# Substitutions in a minibinder against precorrin-2 C20-methyltransferase

The target is a bacterial precorrin-2 C20-methyltransferase, or possibly one domain of it. The site consists mostly of loops, which offer backbone hydrogen-bonding groups alongside nonpolar and charged side chains. All structures and binding outcomes here come from computation, not experiment.

Target sequence: MKGTFYVVGVGPGDPELITLKAVRILRDCPVWLTPAAQKNGNSTALAIASSNVSTKEKIILSHHFPMKKIHMGKTPDGEVKDAWEKAAALINEQLEAGNDVALPTLGDPAIYCTGFYVYETLLKLNPDAAIQIIPGISAIGATAAVATTPLCLGDDRVAVIPAIFESDRIRDILLQFDAVVFMKVYKTMDRLVPLLEELDLLDKAVLVERTSMADQRVHHDLKAVLNQELHYFSTLIVRKS

Starting 65-residue binder: PSLYDLVYEGDYEGLFDYLKSLGLTDEQANRIVRIAKQAEEAEYAPDLYDHIKDLIEEYVERNNQ

Co-folded model of the target and the binder:
Amino acid sequence: MKGTFYVVGVGPGDPELITLKAVRILRDCPVWLTPAAQKNGNSTALAIASSNVSTKEKIILSHHFPMKKIHMGKTPDGEVKDAWEKAAALINEQLEAGNDVALPTLGDPAIYCTGFYVYETLLKLNPDAAIQIIPGISAIGATAAVATTPLCLGDDRVAVIPAIFESDRIRDILLQFDAVVFMKVYKTMDRLVPLLEELDLLDKAVLVERTSMADQRVHHDLKAVLNQELHYFSTLIVRKS
Amino acid sequence: PSLYDLVYEGDYEGLFDYLKSLGLTDEQANRIVRIAKQAEEAEYAPDLYDHIKDLIEEYVERNNQ
Repeated sequence: MKGTFYVVGVGPGDPELITLKAVRILRDCPVWLTPAAQKNGNSTALAIASSNVSTKEKIILSHHFPMKKIHMGKTPDGEVKDAWEKAAALINEQLEAGNDVALPTLGDPAIYCTGFYVYETLLKLNPDAAIQIIPGISAIGATAAVATTPLCLGDDRVAVIPAIFESDRIRDILLQFDAVVFMKVYKTMDRLVPLLEELDLLDKAVLVERTSMADQRVHHDLKAVLNQELHYFSTLIVRKS
Repeated sequence: PSLYDLVYEGDYEGLFDYLKSLGLTDEQANRIVRIAKQAEEAEYAPDLYDHIKDLIEEYVERNNQ
């Protein structure tokens, strides 16, 4: 019988914010495939997974994904495509051998997760592959909890904006939605702070670095942030109400 | 070794030396090394590498003025 591939959300950083189902799936899978941006890197997702589940008897397949952008609907030929195909081939080999494979990923797989790119590539390689997605607590939910604010109530509309989204459209989004979440804002705060000030939204915003992690930083004074080096794992919530 | 290889391999001493050879100050090079170290925790970090490239271009341009 062929194995199942699991994309497993492990939560935002705090090992206690992993779900019971994620722990069971990680424990039951003999093979973990762990994406790494850096050679011999120890991703936060792997750290969370391994703090909750012994890796002693696991096969841990570290797989490098080139530090190049993924363009939705258009994937350039070359290194990025090759990396996804290699990951999919490694997974498929294990599934055909009857081994379940887990891909632990930070937060929740539904929100900007590389596991879905692997998922799509695996289905092209093996359309009959059994695949399951295990949700986790996102950085969005964790950040709202740290800020002690709801993200949305009643009829509120929420937008989630990636860090690389840039343009006059950010103003329109801030005007249209009751709450806006900006992901990975570490290099865009120079542009966001003046815009938030123009729209009288600075006092409605909170920035959290490394949410739910031991070295979490919470910023309510966003002008002071402009003089600071922000961590890659950074989330900004702007809530008008 | 290329900039990409230095970041991917986590060769931070080599990265620092490379950045100094481009004319960056110690402070500028150390900032980029700190950013590169954040890749250790990431699953996939294309934005981080792009940020490093942009900072290098900015610093080289600034230092030539």

The binder's first helix meets target Gln38, Lys39, His64 and Met67. Its third helix and the following loop reach target Pro35 to Thr44 and Glu229 to Phe233, while its fourth helix lies against target Met67 and Tyr186. Each step modifies the reference, meaning the best design so far, and substitutions always refer to the binder.

## Step 1: His51Val

By the model's reckoning, the His51Val variant is a weaker binder than the reference. Both side chains rest against target Tyr186 and Lys187 from helix 4, but the short, branched valine probably covers them less well than a flat ring. The binder's loop also loses hydrogen bonds to the backbone of target Ala37 and Lys68. The starting design remains the reference.

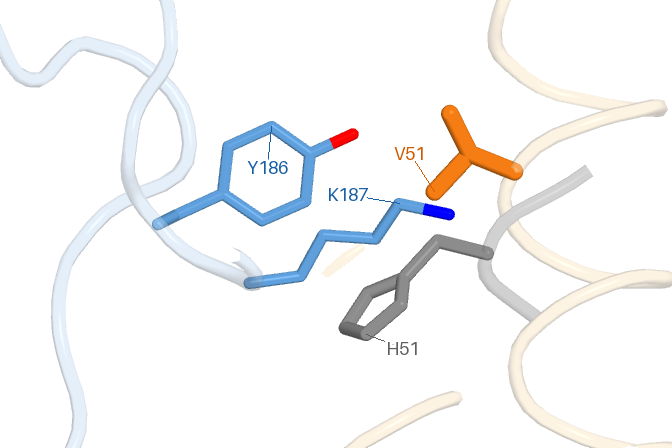
His51Val beside target Tyr186 and Lys187, with the old side chain gray, the new one orange and target residues blue. The close-ups each come from a single predicted structure, whose polar contacts are dashed; only those that persist from model to model count as bonds in the text.

## Step 2: Arg31Lys and Arg34Ile

For Arg31Lys with Arg34Ile, the computed result is weaker binding. In helix 3, Arg34 forms a salt bridge with target Glu229, which Arg31 only grazes. Neither replacement holds a lasting target contact, so the missing charge pair is a plausible cause. Both arginines stay.

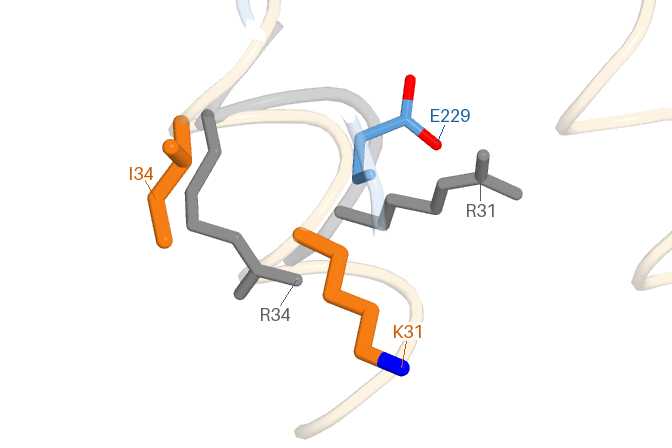
Arg31Lys and Arg34Ile near target Glu229.

## Step 3: Glu41Gly and Ala45Pro

Glu41Gly with Ala45Pro is a predicted loss for binding. At the end of helix 3, glycine keeps a backbone hydrogen bond to target Thr44 but gives up the salt bridge to Arg210 and the contact with Phe233. In the binder's loop, Pro45 sits more closely against target Ala37, Met67 and Tyr232 than alanine does, apparently without compensating. The pair is dropped.

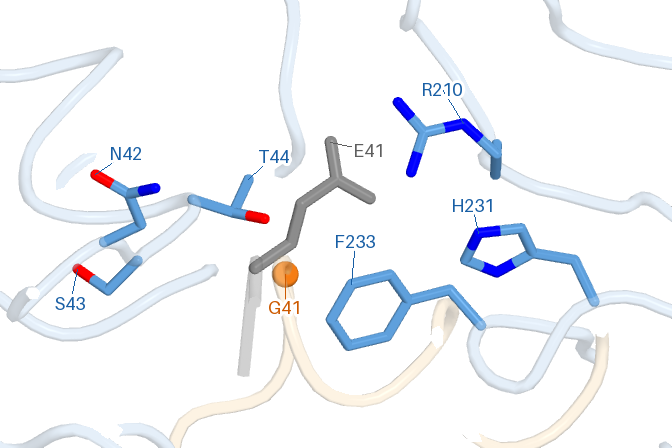
Glu41Gly with target Thr44, Arg210 and Phe233.

## Step 4: Ala39Glu and Ala45Pro

The Ala39Glu, Ala45Pro variant is predicted to bind far less tightly than the reference. Binder Ala39 lies just within reach of target Ala37, Gln38 and Met67, but the variant cannot be placed reliably, so its contacts are unknown. Since Pro45 allows a defined complex in step 3, suspicion falls on the larger, charged Glu39. Neither is kept.

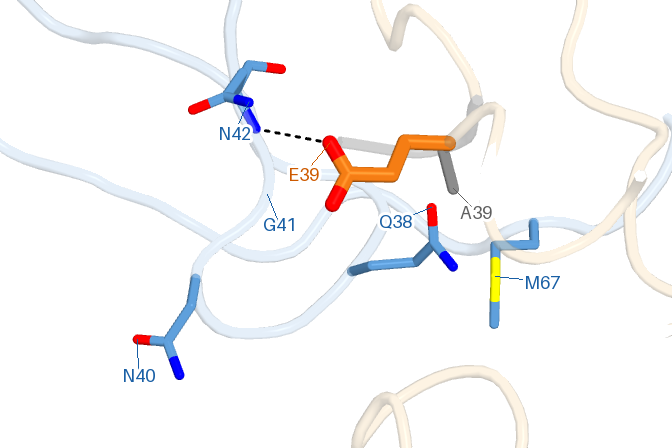
Ala39Glu near target Gln38, Asn42 and Met67.

## Step 5: Glu41Lys and Asp47Ser

Glu41Lys with Asp47Ser gives a binder expected to be looser than the reference. Ser47 preserves the backbone hydrogen bond to target Tyr186, and Lys41 the one to target Thr44. However, the salt bridge with target Arg210 becomes a meeting of positive charges, the likelier source of the loss. The reference stands.

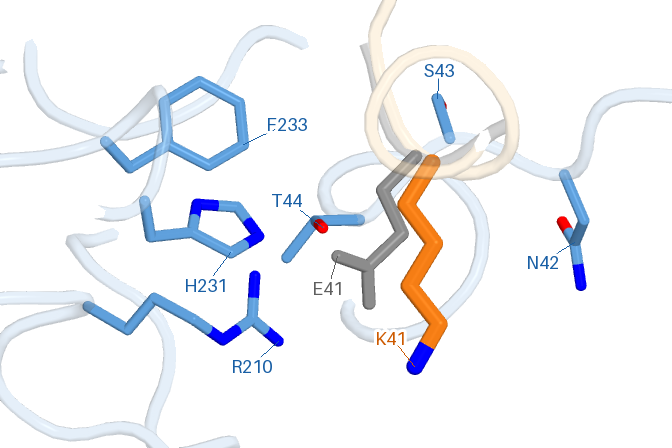
Glu41Lys with target Thr44, Arg210 and Phe233.

## Step 6: Val7Tyr

Against the target, the Val7Tyr form is predicted to perform better than the reference. Like valine, this helix 1 tyrosine touches target Met67 and hydrogen-bonds through its backbone to target Gln38. A ring may cover the methionine more fully, though the contacts do not establish this. Elsewhere, target Glu229 gains contact with binder Ile35 and loses its salt bridge with binder Arg34. The variant becomes the reference.

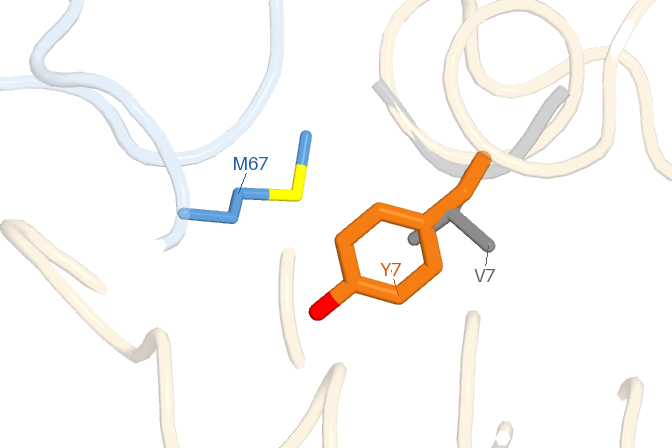
Val7Tyr beside target Met67.

## Step 7: Leu48Pro

As modelled, the Leu48Pro variant is a far weaker binder than the reference. Leu48 lies against target Tyr186 and Tyr232, whereas the variant has no dependable bound arrangement. Proline lacks a backbone amide hydrogen and may distort helix 4, besides offering less nonpolar surface. Leucine stays.

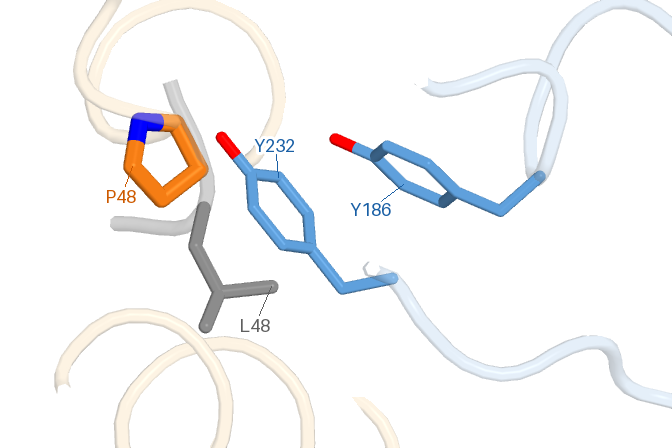
Leu48Pro with target Tyr186 and Tyr232.

## Step 8: Glu9Asp and Pro46Ile

Computation gives weaker binding for Glu9Asp with Pro46Ile. The shorter Asp9 in helix 1 loses the salt bridge to target Lys39. At the start of helix 4, Ile46 retains proline's contacts with target Met67 and Lys68 but not Lys69. Either change could be responsible, and both are discarded.

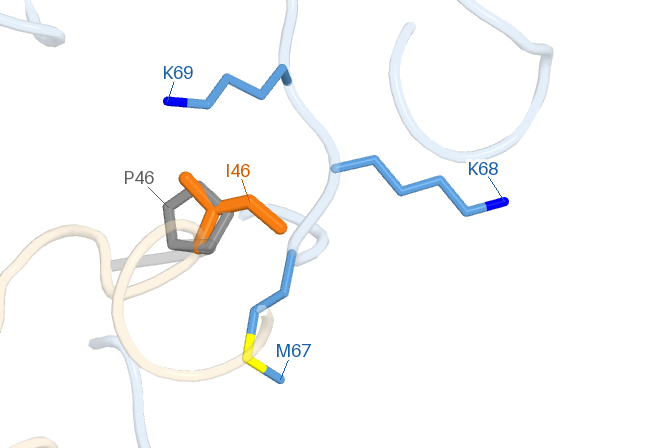
Pro46Ile beside target Met67, Lys68 and Lys69.

## Step 9: Tyr8Ser and Tyr44Leu

Tyr8Ser with Tyr44Leu is a large predicted loss for binding. Ser8 keeps the backbone pairing with target Lys39 but loses the ring's packing against target Gln38, Lys39, His64 and Met67. In the loop, Leu44 still touches target Thr114, exchanges Phe65 and Ile70 for Met67 and Trp84, and lacks the hydrogen bond to the Lys68 backbone. Removing both rings probably weakens separate anchors, and the tyrosines stay.

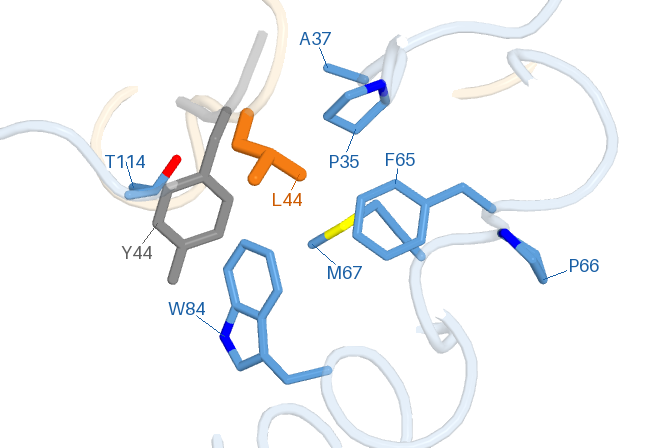
Tyr44Leu among target Phe65, Met67, Trp84 and Thr114.

## Step 10: Arg31Asn and Ile35Ala

With Arg31Asn and Ile35Ala, the modelled complex is less tight than the reference. In the current reference, both helix 3 residues contact target Glu229, and Arg31 supplies a salt bridge. Neutral Asn31 scarcely reaches it and Ala35 has no stable contact, again suggesting that this glutamate needs a long, positive partner. Neither is adopted.

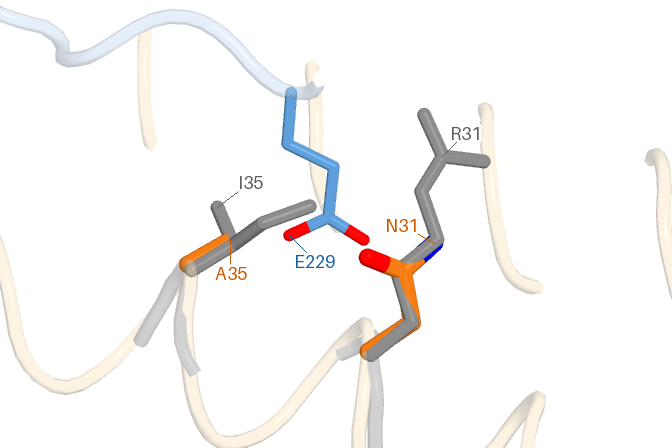
Arg31Asn and Ile35Ala near target Glu229.

## Step 11: Tyr7Ile and Gln38Met

Tyr7Ile with Gln38Met is expected to leave the binder looser than the reference. Ile7 keeps the same target partners but is branched like the earlier valine. In helix 3, Met38 lies against target His231 and Tyr232, yet loses glutamine's hydrogen bond to the Tyr232 backbone. The missing ring, the missing bond or both may matter. The reference is unchanged.

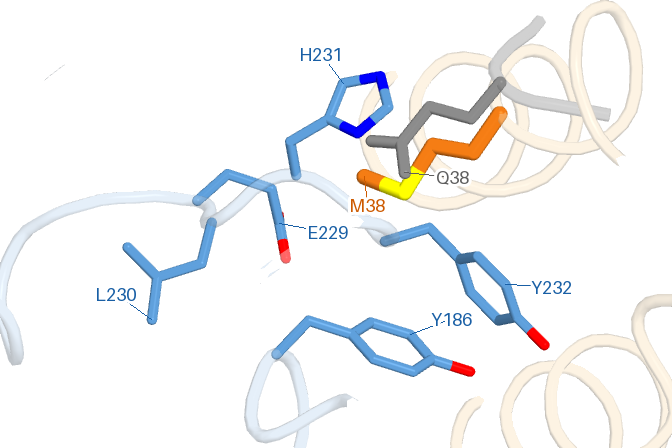
Binder Gln38Met beside target His231 and Tyr232.

## Step 12: Leu48Trp

The Leu48Trp form performs worse than the reference in the prediction. Tryptophan meets the same target residues, Tyr186 and Tyr232, so its own contacts do not explain the result. Its bulk may shift the binder, since binder Tyr8 loses target Met67 and binder Glu43 loses target Thr105. Leu48 is retained.

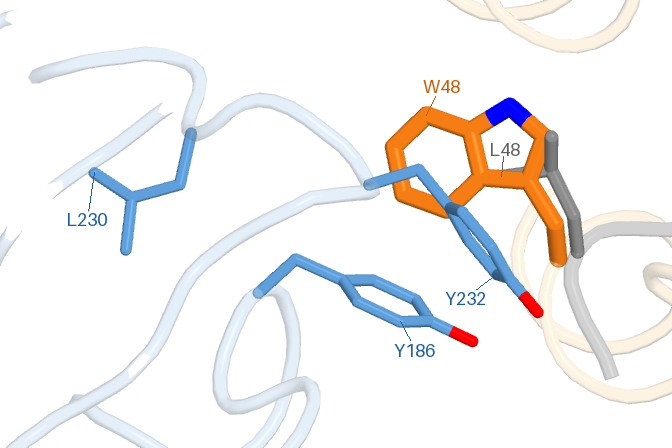
Leu48Trp with target Tyr186, Leu230 and Tyr232.

## Step 13: Glu41Gly and Tyr44Phe

The model rates the Glu41Gly, Tyr44Phe variant a far weaker binder than the reference. No trustworthy placement emerges. Glycine cannot form the salt bridge to target Arg210, and phenylalanine lacks the hydroxyl that bonds to the target Lys68 backbone. The milder loss with Gly41 in step 3 hints that this hydroxyl matters, although the designs also differ elsewhere. Both are dropped.

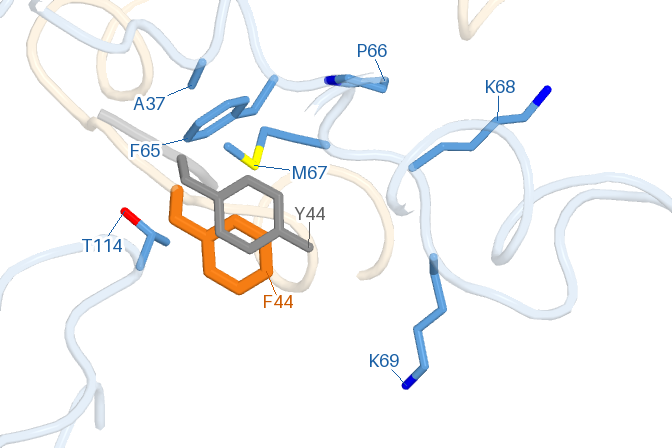
Tyr44Phe among target Phe65, Lys68 and Thr114.

## Step 14: Ala42Leu and His51Tyr

For Ala42Leu with His51Tyr, the computed result is tighter binding. Loop residue Leu42 keeps the backbone pairing with target Ala37 and adds nonpolar contact with target Tyr232 and Phe233. Tyr51 maintains a ring against target Tyr186 and Lys187, while binder Asp47 gains a salt bridge to target Lys184. Better coverage of the target's aromatic residues is a reasonable explanation, but neither substitution is tested alone. Both enter the reference.

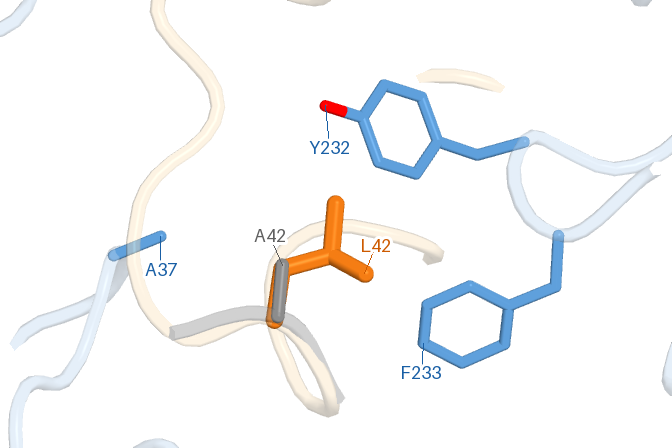
Ala42Leu with target Ala37, Tyr232 and Phe233.

## Step 15: Gln38Asp and Tyr44Glu

Gln38Asp with Tyr44Glu is a large loss for computed binding. Asp38 keeps the hydrogen bond to the target Tyr232 backbone and adds one to His231. Glu44 hydrogen-bonds to target Thr114 but abandons Phe65, Ile70, Trp84 and the Lys68 backbone. A charge in this largely nonpolar pocket is the more probable cause. Neither is carried forward.

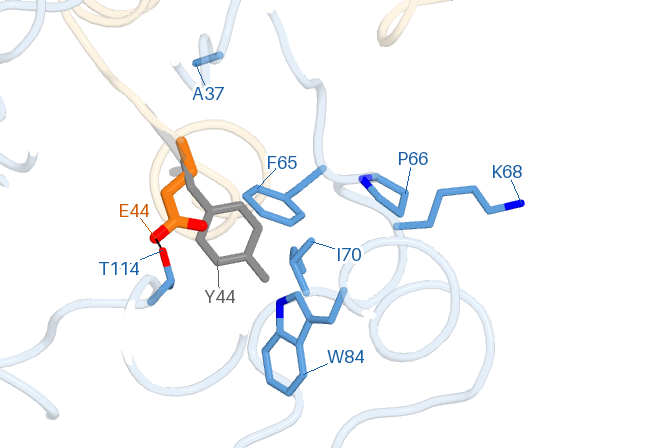
Tyr44Glu among target Phe65, Ile70, Trp84 and Thr114.

## Step 16: Glu40Gln and Glu41Ala

The Glu40Gln, Glu41Ala variant is modelled as binding less tightly than the reference. Backbone bonds to target Asn42 and Thr44 survive, but Ala41 loses the glutamate's links to target Arg210, His231 and Phe233. Every replacement of Glu41 accompanies a loss, which implicates its side chain, although it never changes alone. Both glutamates stay.

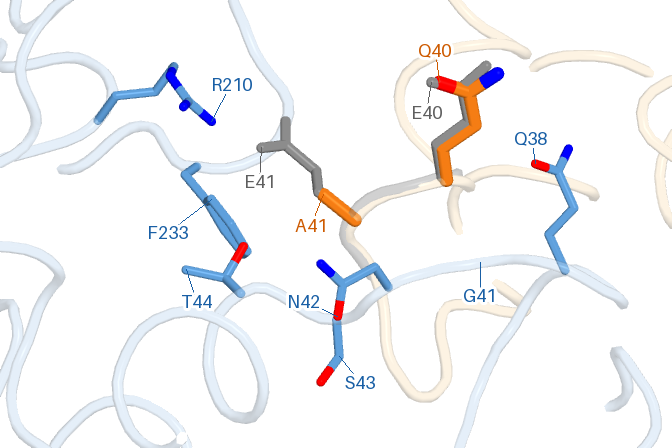
Glu40Gln and Glu41Ala near target Asn42, Thr44, Arg210 and Phe233.

## Step 17: Tyr8Asp

Tyr8Asp yields a binder predicted to be looser than the reference. Asp8 keeps the backbone pairing with target Lys39 and gains contact with Met67 and a hydrogen bond to His64. However, it no longer touches target Gln38, and binder Tyr4 loses its own bond to His64. As with serine, a small polar group seems a poor substitute for the ring. Tyr8 stays.

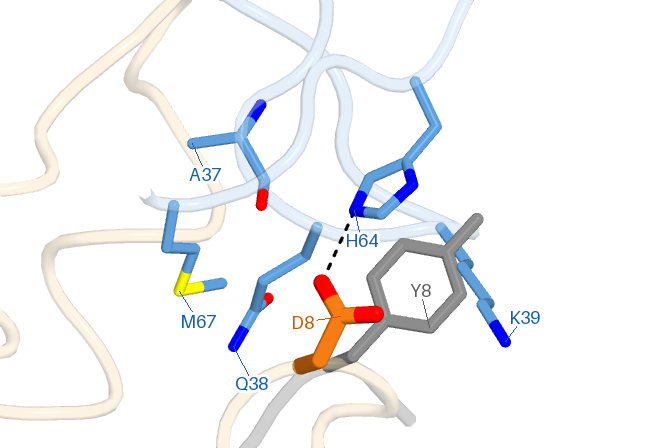
Tyr8Asp with target Gln38, Lys39, His64 and Met67.

## Step 18: Ala39Phe and Glu43Asp

Against the target, the Ala39Phe, Glu43Asp form is predicted to perform better than the reference. Phe39 settles against target Ala37, which alanine only brushes, and binder Tyr7 gains a hydrogen bond to that residue's backbone. Asp43 holds on to target Pro35 and Ala37 but loses bonds to the Ala36 and Leu106 backbones. The added packing may outweigh these losses, though the contributions cannot be separated. Both are kept.

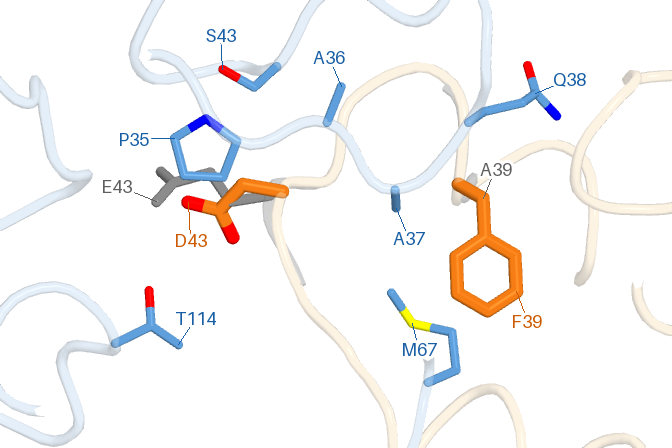
Ala39Phe and Glu43Asp near target Pro35, Ala36 and Ala37.

## The resulting design

The best design carries Val7Tyr, Ala39Phe, Ala42Leu, Glu43Asp and His51Tyr. It is predicted to bind far better than the start, with a confidently modelled interface.

Final sequence: PSLYDLYYEGDYEGLFDYLKSLGLTDEQANRIVRIAKQFEELDYAPDLYDYIKDLIEEYVERNNQ

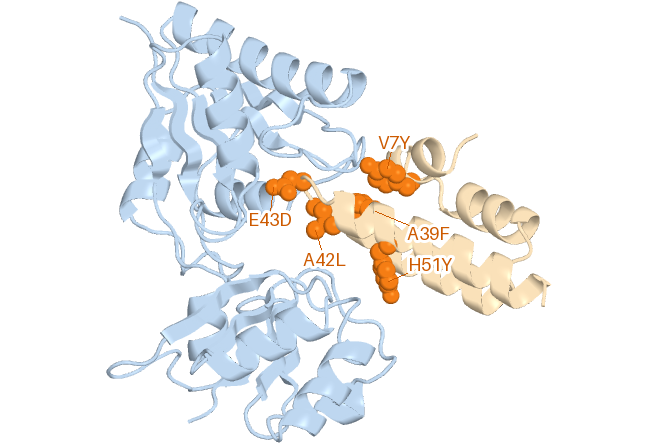
The whole final complex, with the target pale blue, the binder pale orange and side chains that differ from the start as orange spheres.

## What the target wants from a binder

The predictions favor a binder whose residues 40 to 43 pair their backbone with target Ala37, Asn42 and Thr44, surrounded by aromatic and nonpolar packing. Binder Tyr44 supplies a ring for the pocket at target Phe65, Trp84 and Thr114, and a hydroxyl for the Lys68 backbone. Binder Tyr7 and Tyr8 cover the region around target Met67 and Lys39, while binder Leu48 fits against target Tyr186 and Tyr232. Binder Leu42 with Tyr51, and Phe39 with Asp43, are favored as pairs.

The preferred polar contacts, inferred from paired substitutions, join binder Glu41 to target Arg210, binder Glu9 to target Lys39, a helix 3 arginine to target Glu229, and binder Gln38 to the target Tyr232 backbone.

In the binder, the predictions disfavor proline or tryptophan at 48, valine at 51 and small polar residues at 8. Less directly, they argue against glutamate at 39, removing or reversing the charge at 41, and replacing Tyr44. Added bulk appears useful where a small side chain sits beside nonpolar target surface, provided the existing anchors remain.